A minibinder against a DUF4325 protein of Bacteroides stercoris

The surface covered in this case is a stretch of loops bordered by charged helices on a DUF4325 domain-containing protein from Bacteroides stercoris. A 69-residue helical minibinder lies across it. All structures and binding effects described here are predicted by a model, and none is an experimental result.

Target sequence: MNKINNIIDLEDYRSQIGSVKSKVFTGRDRGEDVRNKSQLNDLFEHFDKVKLIIPKDIYSITPSFLEELFRNVVQKYGRSIIEQKLELETNGYDLQGPLDEAVERILQNKTGLDK

Starting binder sequence: SNPNPSEAELRDKAISQAAGAMLAVKAILLKQGKKELARRVLERMLEEFAKQFDDPDAVRSVRRAVLGD

Predicted starting complex, target first:
């Protein structure tokens, strides 16, 4: 494991083309990419707390992005892993609704993939 | 330092640019006191956005960011 702290700062994972940084995180494919690059699964295994930081200029973080981001840890440990280990620094972004939706989707779809 | 962006990264950039354009139009029209026109224009822009991306989660999220719904 190359990561040395318990922080996932989404600023580090924005799509960027040239000098332009994206202000959204959408889609399950982006969620998978960020999960892998941040080593999220390993952080949840090795730390008592994992902090997710949302940059303050984000327009949109979607349930599908969060669903894939947290799929493995929620499938393995249930909703309680989010309640017990996830700390949020949202900078005013209303993440709780989309996050609740994502967790519900993971738990309802344990046996199969929508896509 | 990603010279080869994925298709997903390109899609996020396009969504981000579309949302940014809508927010700019909103700001211009509200500064002119044209609140009702702003809503009508933004609704039309969101309709076209929904056709382009076929992503209900993104449409709902961007609509909330732009209109506050």
């Amino acid at each position: 494991m190359n990561k040395i702290n318990n922080i996932i700062d989404l600023e580090d994972y924005r799509s960027q083309i040239g000098s332009v940084k994206s202000k959204v995180f959408t889609g399950r494919d982006r969620g998978e990419d960020v999960r892998n690059k941040s080593q999220l699964n390993d952080l949840f295994e090795h730390f008592d707390k994992v902090k997710l930081i949302i940059p303050k200029d984000i327009y949109s973080i979607t349930p599908s992005f969060l669903e894939e981001l947290f799929r493995n840890v929620v499938q393995k440990y249930g909703r309680s892993i989010i309640e017990q280990k996830l700390e949020l620094e949202t900078n005013g972004y209303d993440l709780q609704g989309p996050l609740d939706e994502a967790v519900e989707r993971i738990l309802q779809n344990k046996t199969g993939l929508d896509k | 330092s990603n010279p080869n962006p994925s298709e997903a990264e390109l899609r996020d950039k396009a969504i981000s640019q579309a949302a940014g354009a809508m927010l700019a139009v909103k700001a211009i029209l509200l500064k002119q006191g044209k609140k009702e026109l702003a809503r009508r224009v933004l609704e039309r822009m969101l309709e076209e956005f929904a056709k382009q991306f076929d992503d209900p989660d993104a449409v709902r999220s961007v609509r909330r960011a732009v209109l506050g719904d």

The binder's first helix runs along the target's S15–T26 loop and also meets target D29, R30 and Y59. Its third helix faces target S60–S64, D94, E101 and R105. Substitutions are always in the binder. Each mutant is built on the best design so far, called the template, and compared with it.

1. The mutant combines L10R and A21R in the first helix. Binder L10 rests against target I17, while A21 has no lasting contact with the target. Predicted affinity is higher, and both substitutions enter the template. R10 only grazes I17 and R21 finds no steady partner, so the contacts do not explain the gain, and neither arginine can be credited alone.

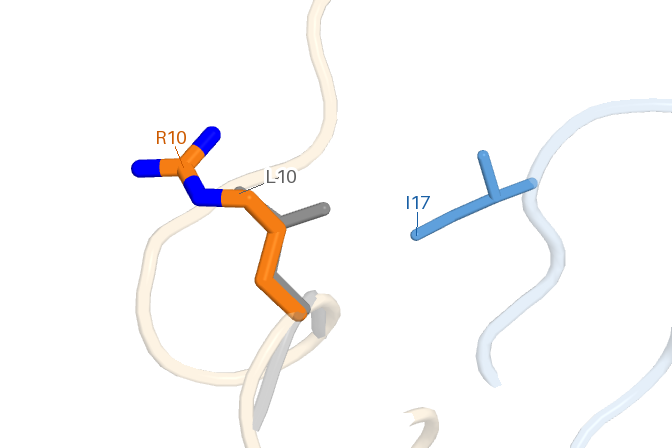
L10R beside target I17, with the old side chain in gray, the new one in orange and target residues in blue. Throughout, dashed lines are the polar contacts of just the one model drawn; the description keeps to bonds found in a majority of the models.

2. A58F and S61K alter the third helix, where A58 lightly brushes target T26 and T62, and S61 hydrogen-bonds to target S60. The mutant ranks far worse and is discarded. The model cannot place it on the target with confidence, so no new contacts can be described. Two large side chains may be too much for a place that held two small ones.

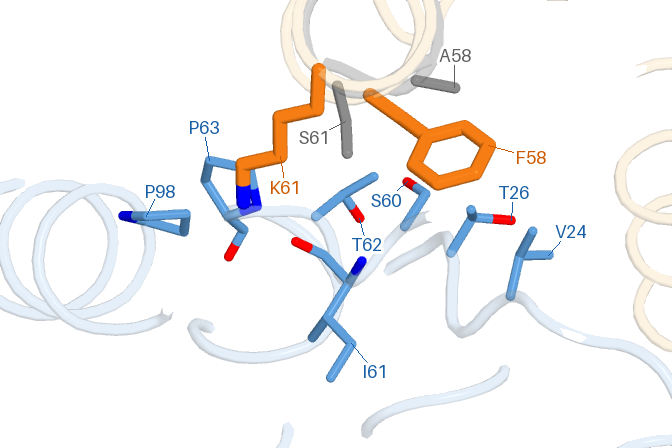
S61K and A58F near target T26 and S60–P63, with the mutant laid onto the template's pose.

3. S61H replaces the serine bonded to target S60, and R64Y replaces an arginine that forms a salt bridge with target D94. Together they are expected to reduce affinity greatly, and neither is kept. H61 lies against target T62, P63 and P98, while Y64 has no stable contact. The new packing probably fails to repay the loss of two polar interactions, though the cost cannot be divided between them.

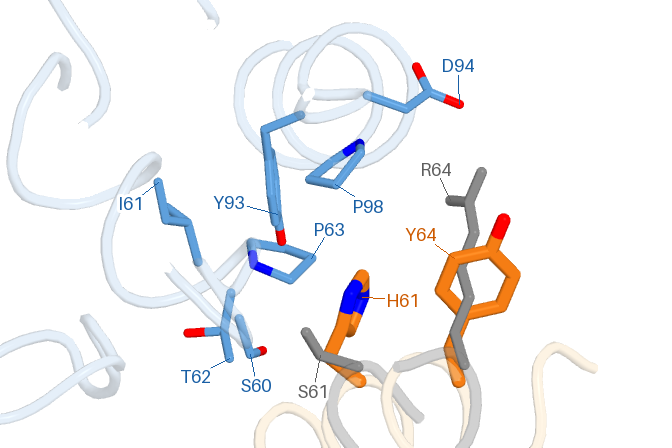
S61H and R64Y with target S60–P63, Y93, D94 and P98.

4. D12E lengthens an acidic side chain in the first helix. D12 forms a salt bridge with target R30, touches V24, and hydrogen-bonds to S15, S22 and T26. The change is expected to enhance affinity and is carried forward. E12 keeps the salt bridge, the V24 contact and the bonds to S15 and the T26 backbone. It gives up the bonds to S22 and the T26 side chain but reaches F25. The extra methylene may allow an easier fit along the loop, although no single contact clearly accounts for the gain.

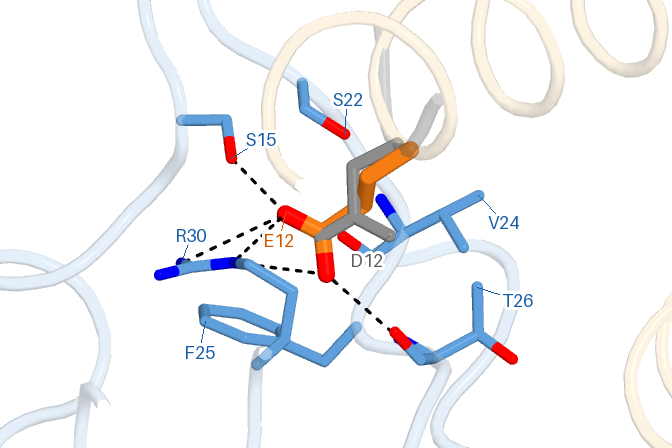
D12E among target S15, S22, V24, F25, T26 and R30.

5. E9R is paired with R10V. Binder E9 lies against target S15 and R30, near the like charge of D33, and R10 grazes target I17. Predicted affinity is essentially unchanged, so the template stands. R9 gains a salt bridge with D33 but approaches the positive R30 and K37, and V10 has no steady contact. On a patch bearing both charges, a reversal may simply exchange one repulsion for another.

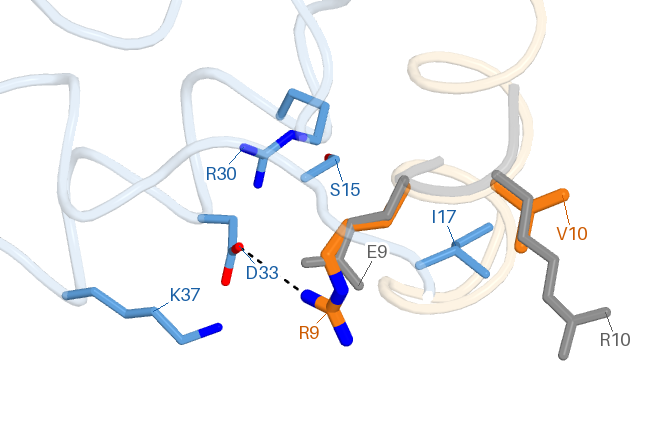
E9R and R10V with target S15, I17, R30, D33 and K37.

6. K13V replaces a lysine that extends over target I17, V20 and S22. This mutant is superior by the score and becomes the template. V13 sits against target S15, Q16 and I17, and binder Q17 now touches target V20. The lysine had no salt bridge to lose, and an uncharged aliphatic group plausibly suits the neighborhood of I17 better.

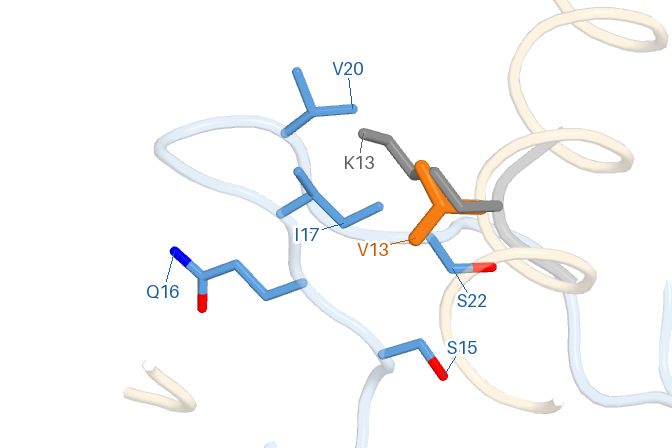
K13V against target S15, Q16, I17, V20 and S22.

7. R11T removes an arginine paired with target D29, while V13L enlarges the side chain lying on target S15–I17. The mutant ranks about level with the template and is not adopted. T11 has no regular partner, and L13 shifts to target I17, V20, K21 and S22. Binder A8, R10 and E12 lose their packing with target D29, I17 and S15, respectively. Either the salt bridge is worth little or the leucine makes up for it.

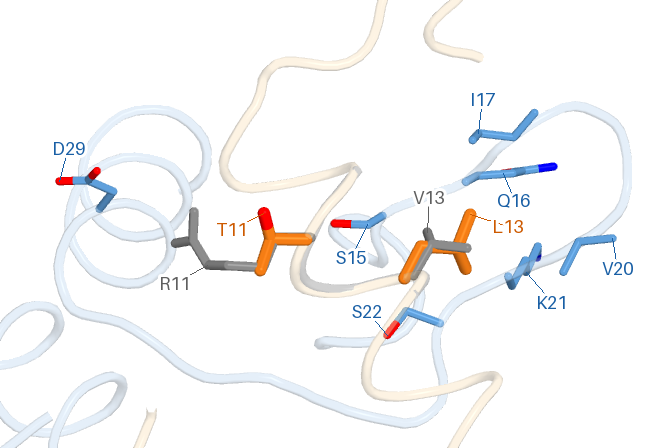
V13L and R11T with target S15–I17, V20–S22 and D29.

8. E9D and D57S shorten one acid and remove another. E9 touches target S15 and R30 and, in this template, pairs with K37. D57, in the third helix, lies against target T62 and P63, hydrogen-bonds to the backbone and side chain of S64, and forms a salt bridge with R105. Predicted affinity is much lower, and the pair is dropped. D9 trades K37 for a salt bridge with R30 and a hydrogen bond to S15, whereas S57 retains only T62 and the S64 backbone bond. The losses at position 57 are the likelier cause, but that substitution is not tested alone.

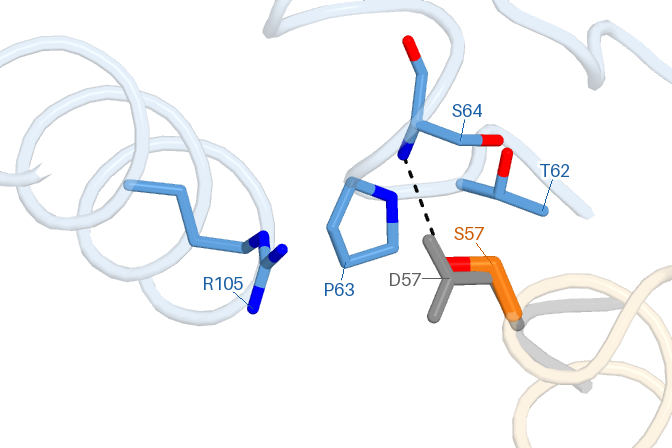
D57S facing target T62, P63, S64 and R105.

9. E12L puts a hydrocarbon in place of the glutamate that bonds to target S15, T26 and R30 and rests on V24 and F25. It is expected to hurt severely and is not retained. L12 touches S15, T26 and R30 and makes a backbone hydrogen bond to S22, but the glutamate's polar interactions and its V24 and F25 contacts are gone. Binder A8 also parts from target D29 and R30, and E9 from R30. This spreading loss suggests that leucine unseats the start of the helix.

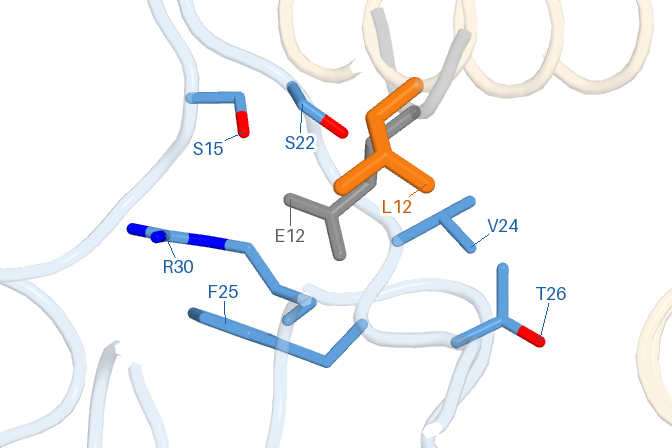
E12L among target S15, S22, V24–T26 and R30.

10. E12F and L23F introduce two aromatic rings, one replacing the glutamate between target R30 and the V24–T26 segment, the other a leucine touching target Y59. The mutant is far inferior by the score, leaving the template as it was. F23 still meets Y59. F12 behaves like L12, losing V24, F25 and the salt bridge and loosening binder A8 and E9. The resemblance points to position 12, though a contribution from L23F cannot be excluded.

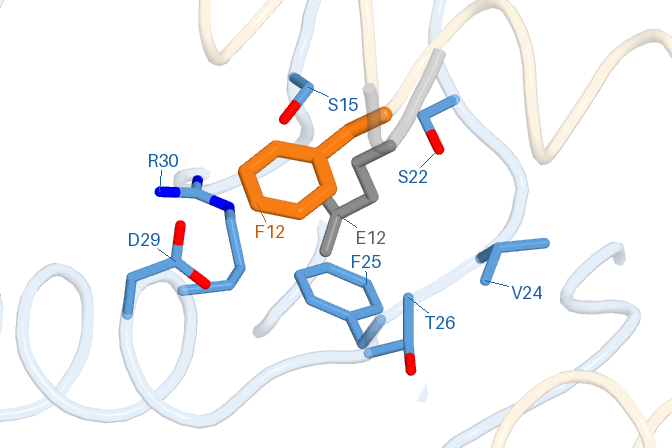
E12F with target S15, S22, V24–T26, D29 and R30.

11. V13I adds one carbon to the valine on target S15, Q16 and I17. No appreciable change in affinity is expected, and valine stays. I13 holds the same contacts and adds target S22, while binder Q17 loses target V20. The site appears to accept aliphatic side chains of somewhat different sizes.

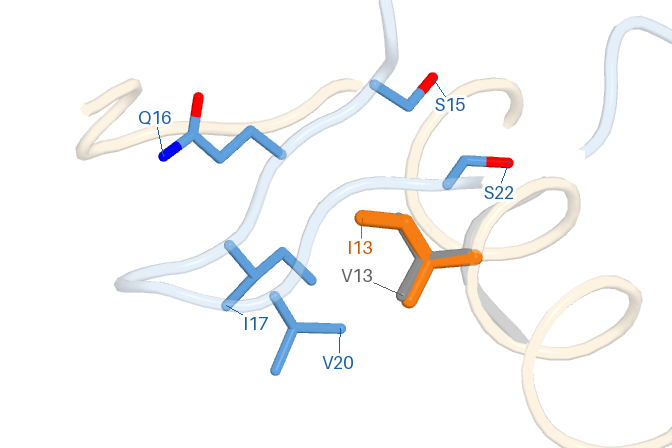
V13I beside target S15–I17, V20 and S22.

12. A19S changes an alanine touching target Y59, and D57R reverses the charge of the aspartate bound to target S64 and R105. The mutant ranks much worse and is set aside. S19 still touches Y59, whose hydrogen bonds to the backbone of binder S16 and G20 are new. R57 loses the aspartate's contacts and lies near target R28 and R105. Binder R11, E12 and D55 also let go of target D29, F25 and T26, respectively. Repulsion among the arginines is a plausible cause, although A19S is present too.

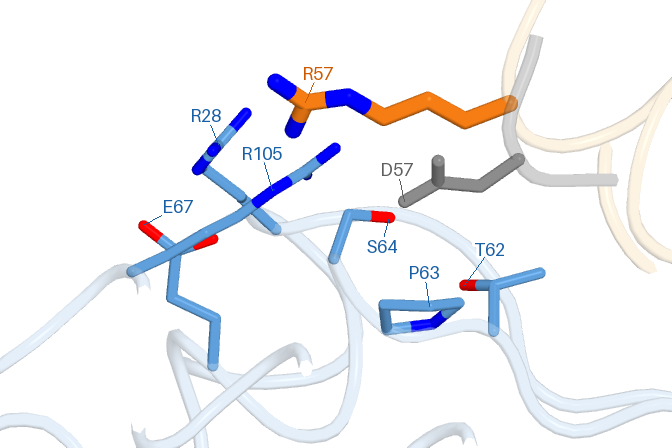
D57R near target R28, T62–S64, E67 and R105.

13. E12V substitutes a short, branched side chain for the glutamate that pairs with target R30 and lines the V24–T26 segment. Predicted affinity is about the same, and the template keeps E12. V12 touches target S15, V24, T26 and R30 without a salt bridge or hydrogen bond. Binder Q17 loses target V20, and D57 loses its bond to the S64 side chain. Unlike leucine and phenylalanine, valine preserves the V24 contact and leaves binder A8 in place, which suggests that fit matters more here than charge.

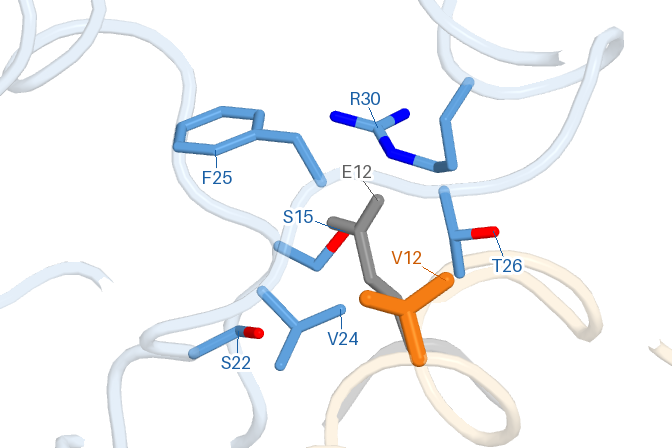
E12V among target S15, S22, V24–T26 and R30.

14. I15L moves the branch point of a binder side chain resting on target V24. The score does not meaningfully separate mutant from template, so isoleucine remains. L15 also rests on V24, while E12 loses target F25. Either isomer seems able to cover this nonpolar spot, and the F25 contact looks dispensable.

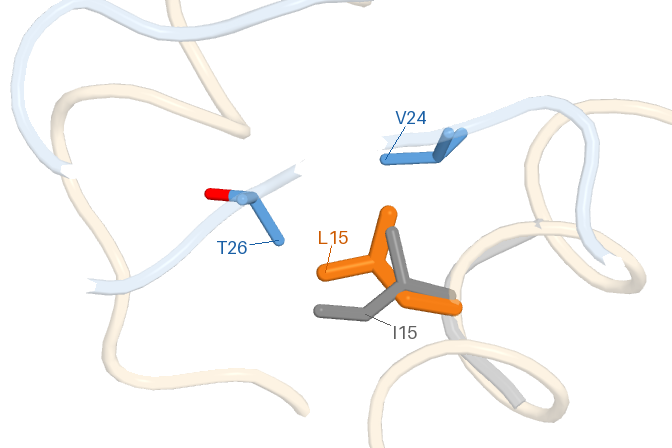
I15L beside target V24 and T26.

15. R60A truncates a third-helix arginine that forms a salt bridge with target E101 while lying near target R105. It is expected neither to help nor to hurt, and is not carried forward. A60 makes no persistent contact. Attraction to E101 and repulsion from R105 may roughly cancel, leaving little to lose.

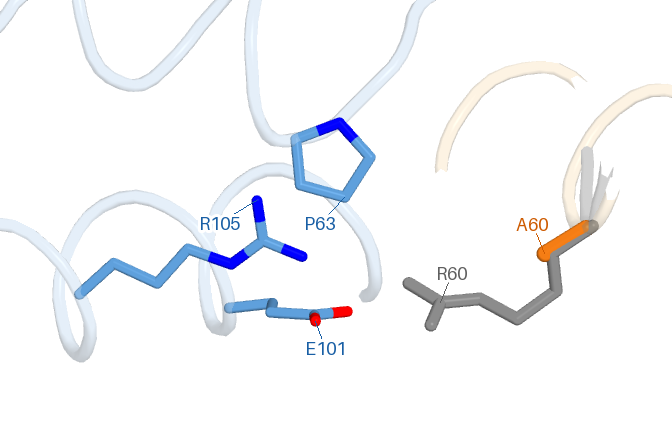
R60A near target P63, E101 and R105.

16. I15M and A19T change the first-helix residues that touch target V24 and Y59, respectively. The mutant ranks much like the template, which is retained. M15 keeps V24 and extends to target T26, and T19 stays against Y59. Both sites appear to tolerate modest changes of shape so long as these contacts survive.

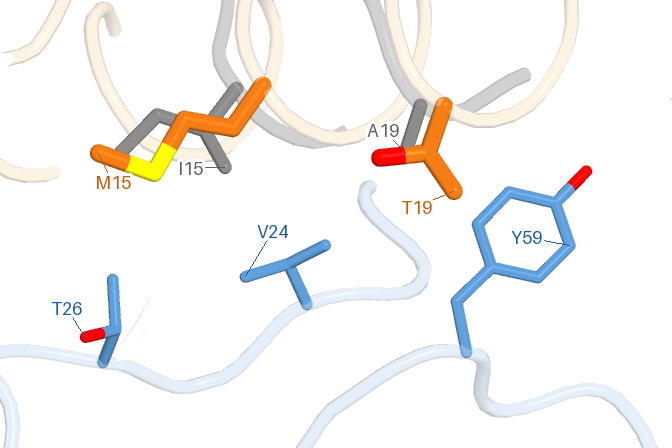
I15M and A19T with target V24, T26 and Y59.

17. E12H places an imidazole ring where glutamate meets target S15, V24–T26 and R30. Predicted affinity is lower, and the substitution is rejected. H12 hydrogen-bonds to S15 and, through its backbone, to S22, and it touches R30, but V24–T26 and the salt bridge are lost. Binder A8 leaves target D29 and R30, and P5 leaves target I17. The ring probably disturbs the seating of the helix, while the surviving S15 bond may explain why it costs less than leucine.

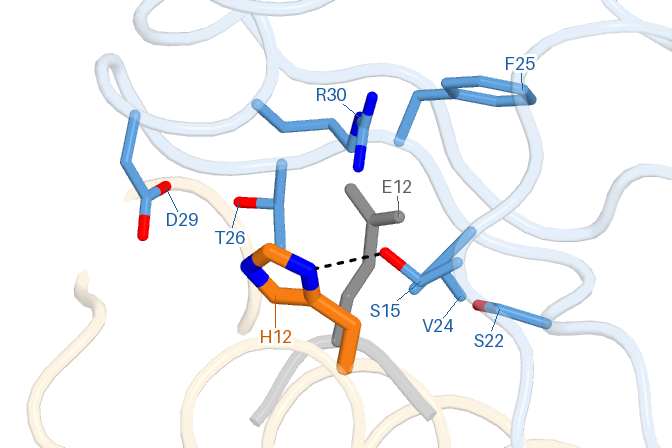
E12H with target S15, S22, V24–T26, D29 and R30.

18. R60M exchanges the arginine between target E101 and R105 for a long, neutral side chain. Expected affinity hardly moves, and the template is unchanged. M60, like A60, has no steady partner, which supports the view that this salt bridge contributes little overall.

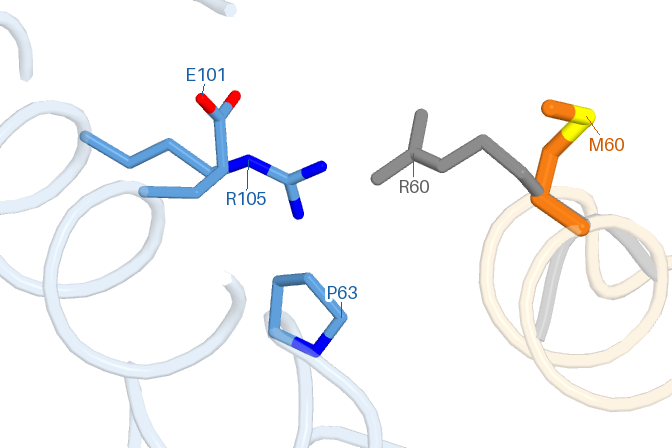
R60M near target P63, E101 and R105.

The best design is mutant 6, which carries L10R, D12E, K13V and A21R. It ranks far better than the starting binder, and its interface is predicted with confidence.

Final binder sequence: SNPNPSEAERREVAISQAAGRMLAVKAILLKQGKKELARRVLERMLEEFAKQFDDPDAVRSVRRAVLGD

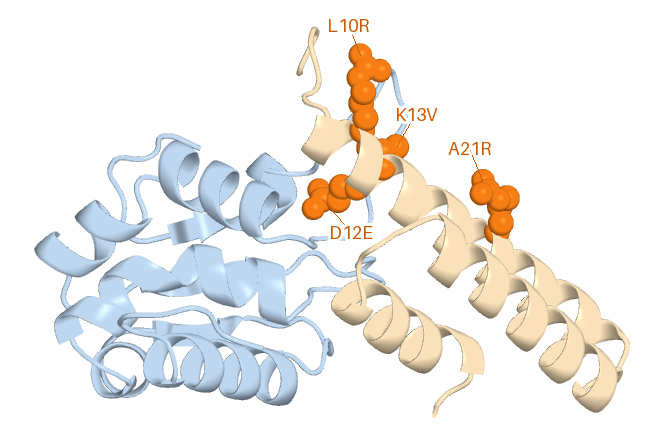
The whole final complex, with the target in pale blue, the binder in pale orange and the side chains that differ from the start as orange spheres.

On the first helix, the predictions favor a side chain at binder position 12 that fits between target V24 and R30 without displacing binder A8. Glutamate is preferred to aspartate and valine does about as well, whereas leucine and the rings tried are best avoided. Position 13 favors an aliphatic residue over lysine against target I17. Position 15 covers target V24 with any of the nonpolar residues tried, and positions 19 and 23 supply the contact with target Y59. R10 and R21 are favored as a pair, for reasons the contacts leave open.

On the third helix, the predictions favor keeping D57 opposite target S64 and R105, the small A58 and S61 beside target T26 and S60, and R64 paired with target D94. Every mutant that alters these residues ranks far worse, though each carries two substitutions, so their individual importance is inferred. A positive charge at 57 and added bulk at 58 or 61 look especially risky. Position 60 is permissive despite its salt bridge: in these models, a charge pair flanked by a like charge can be given up at little cost.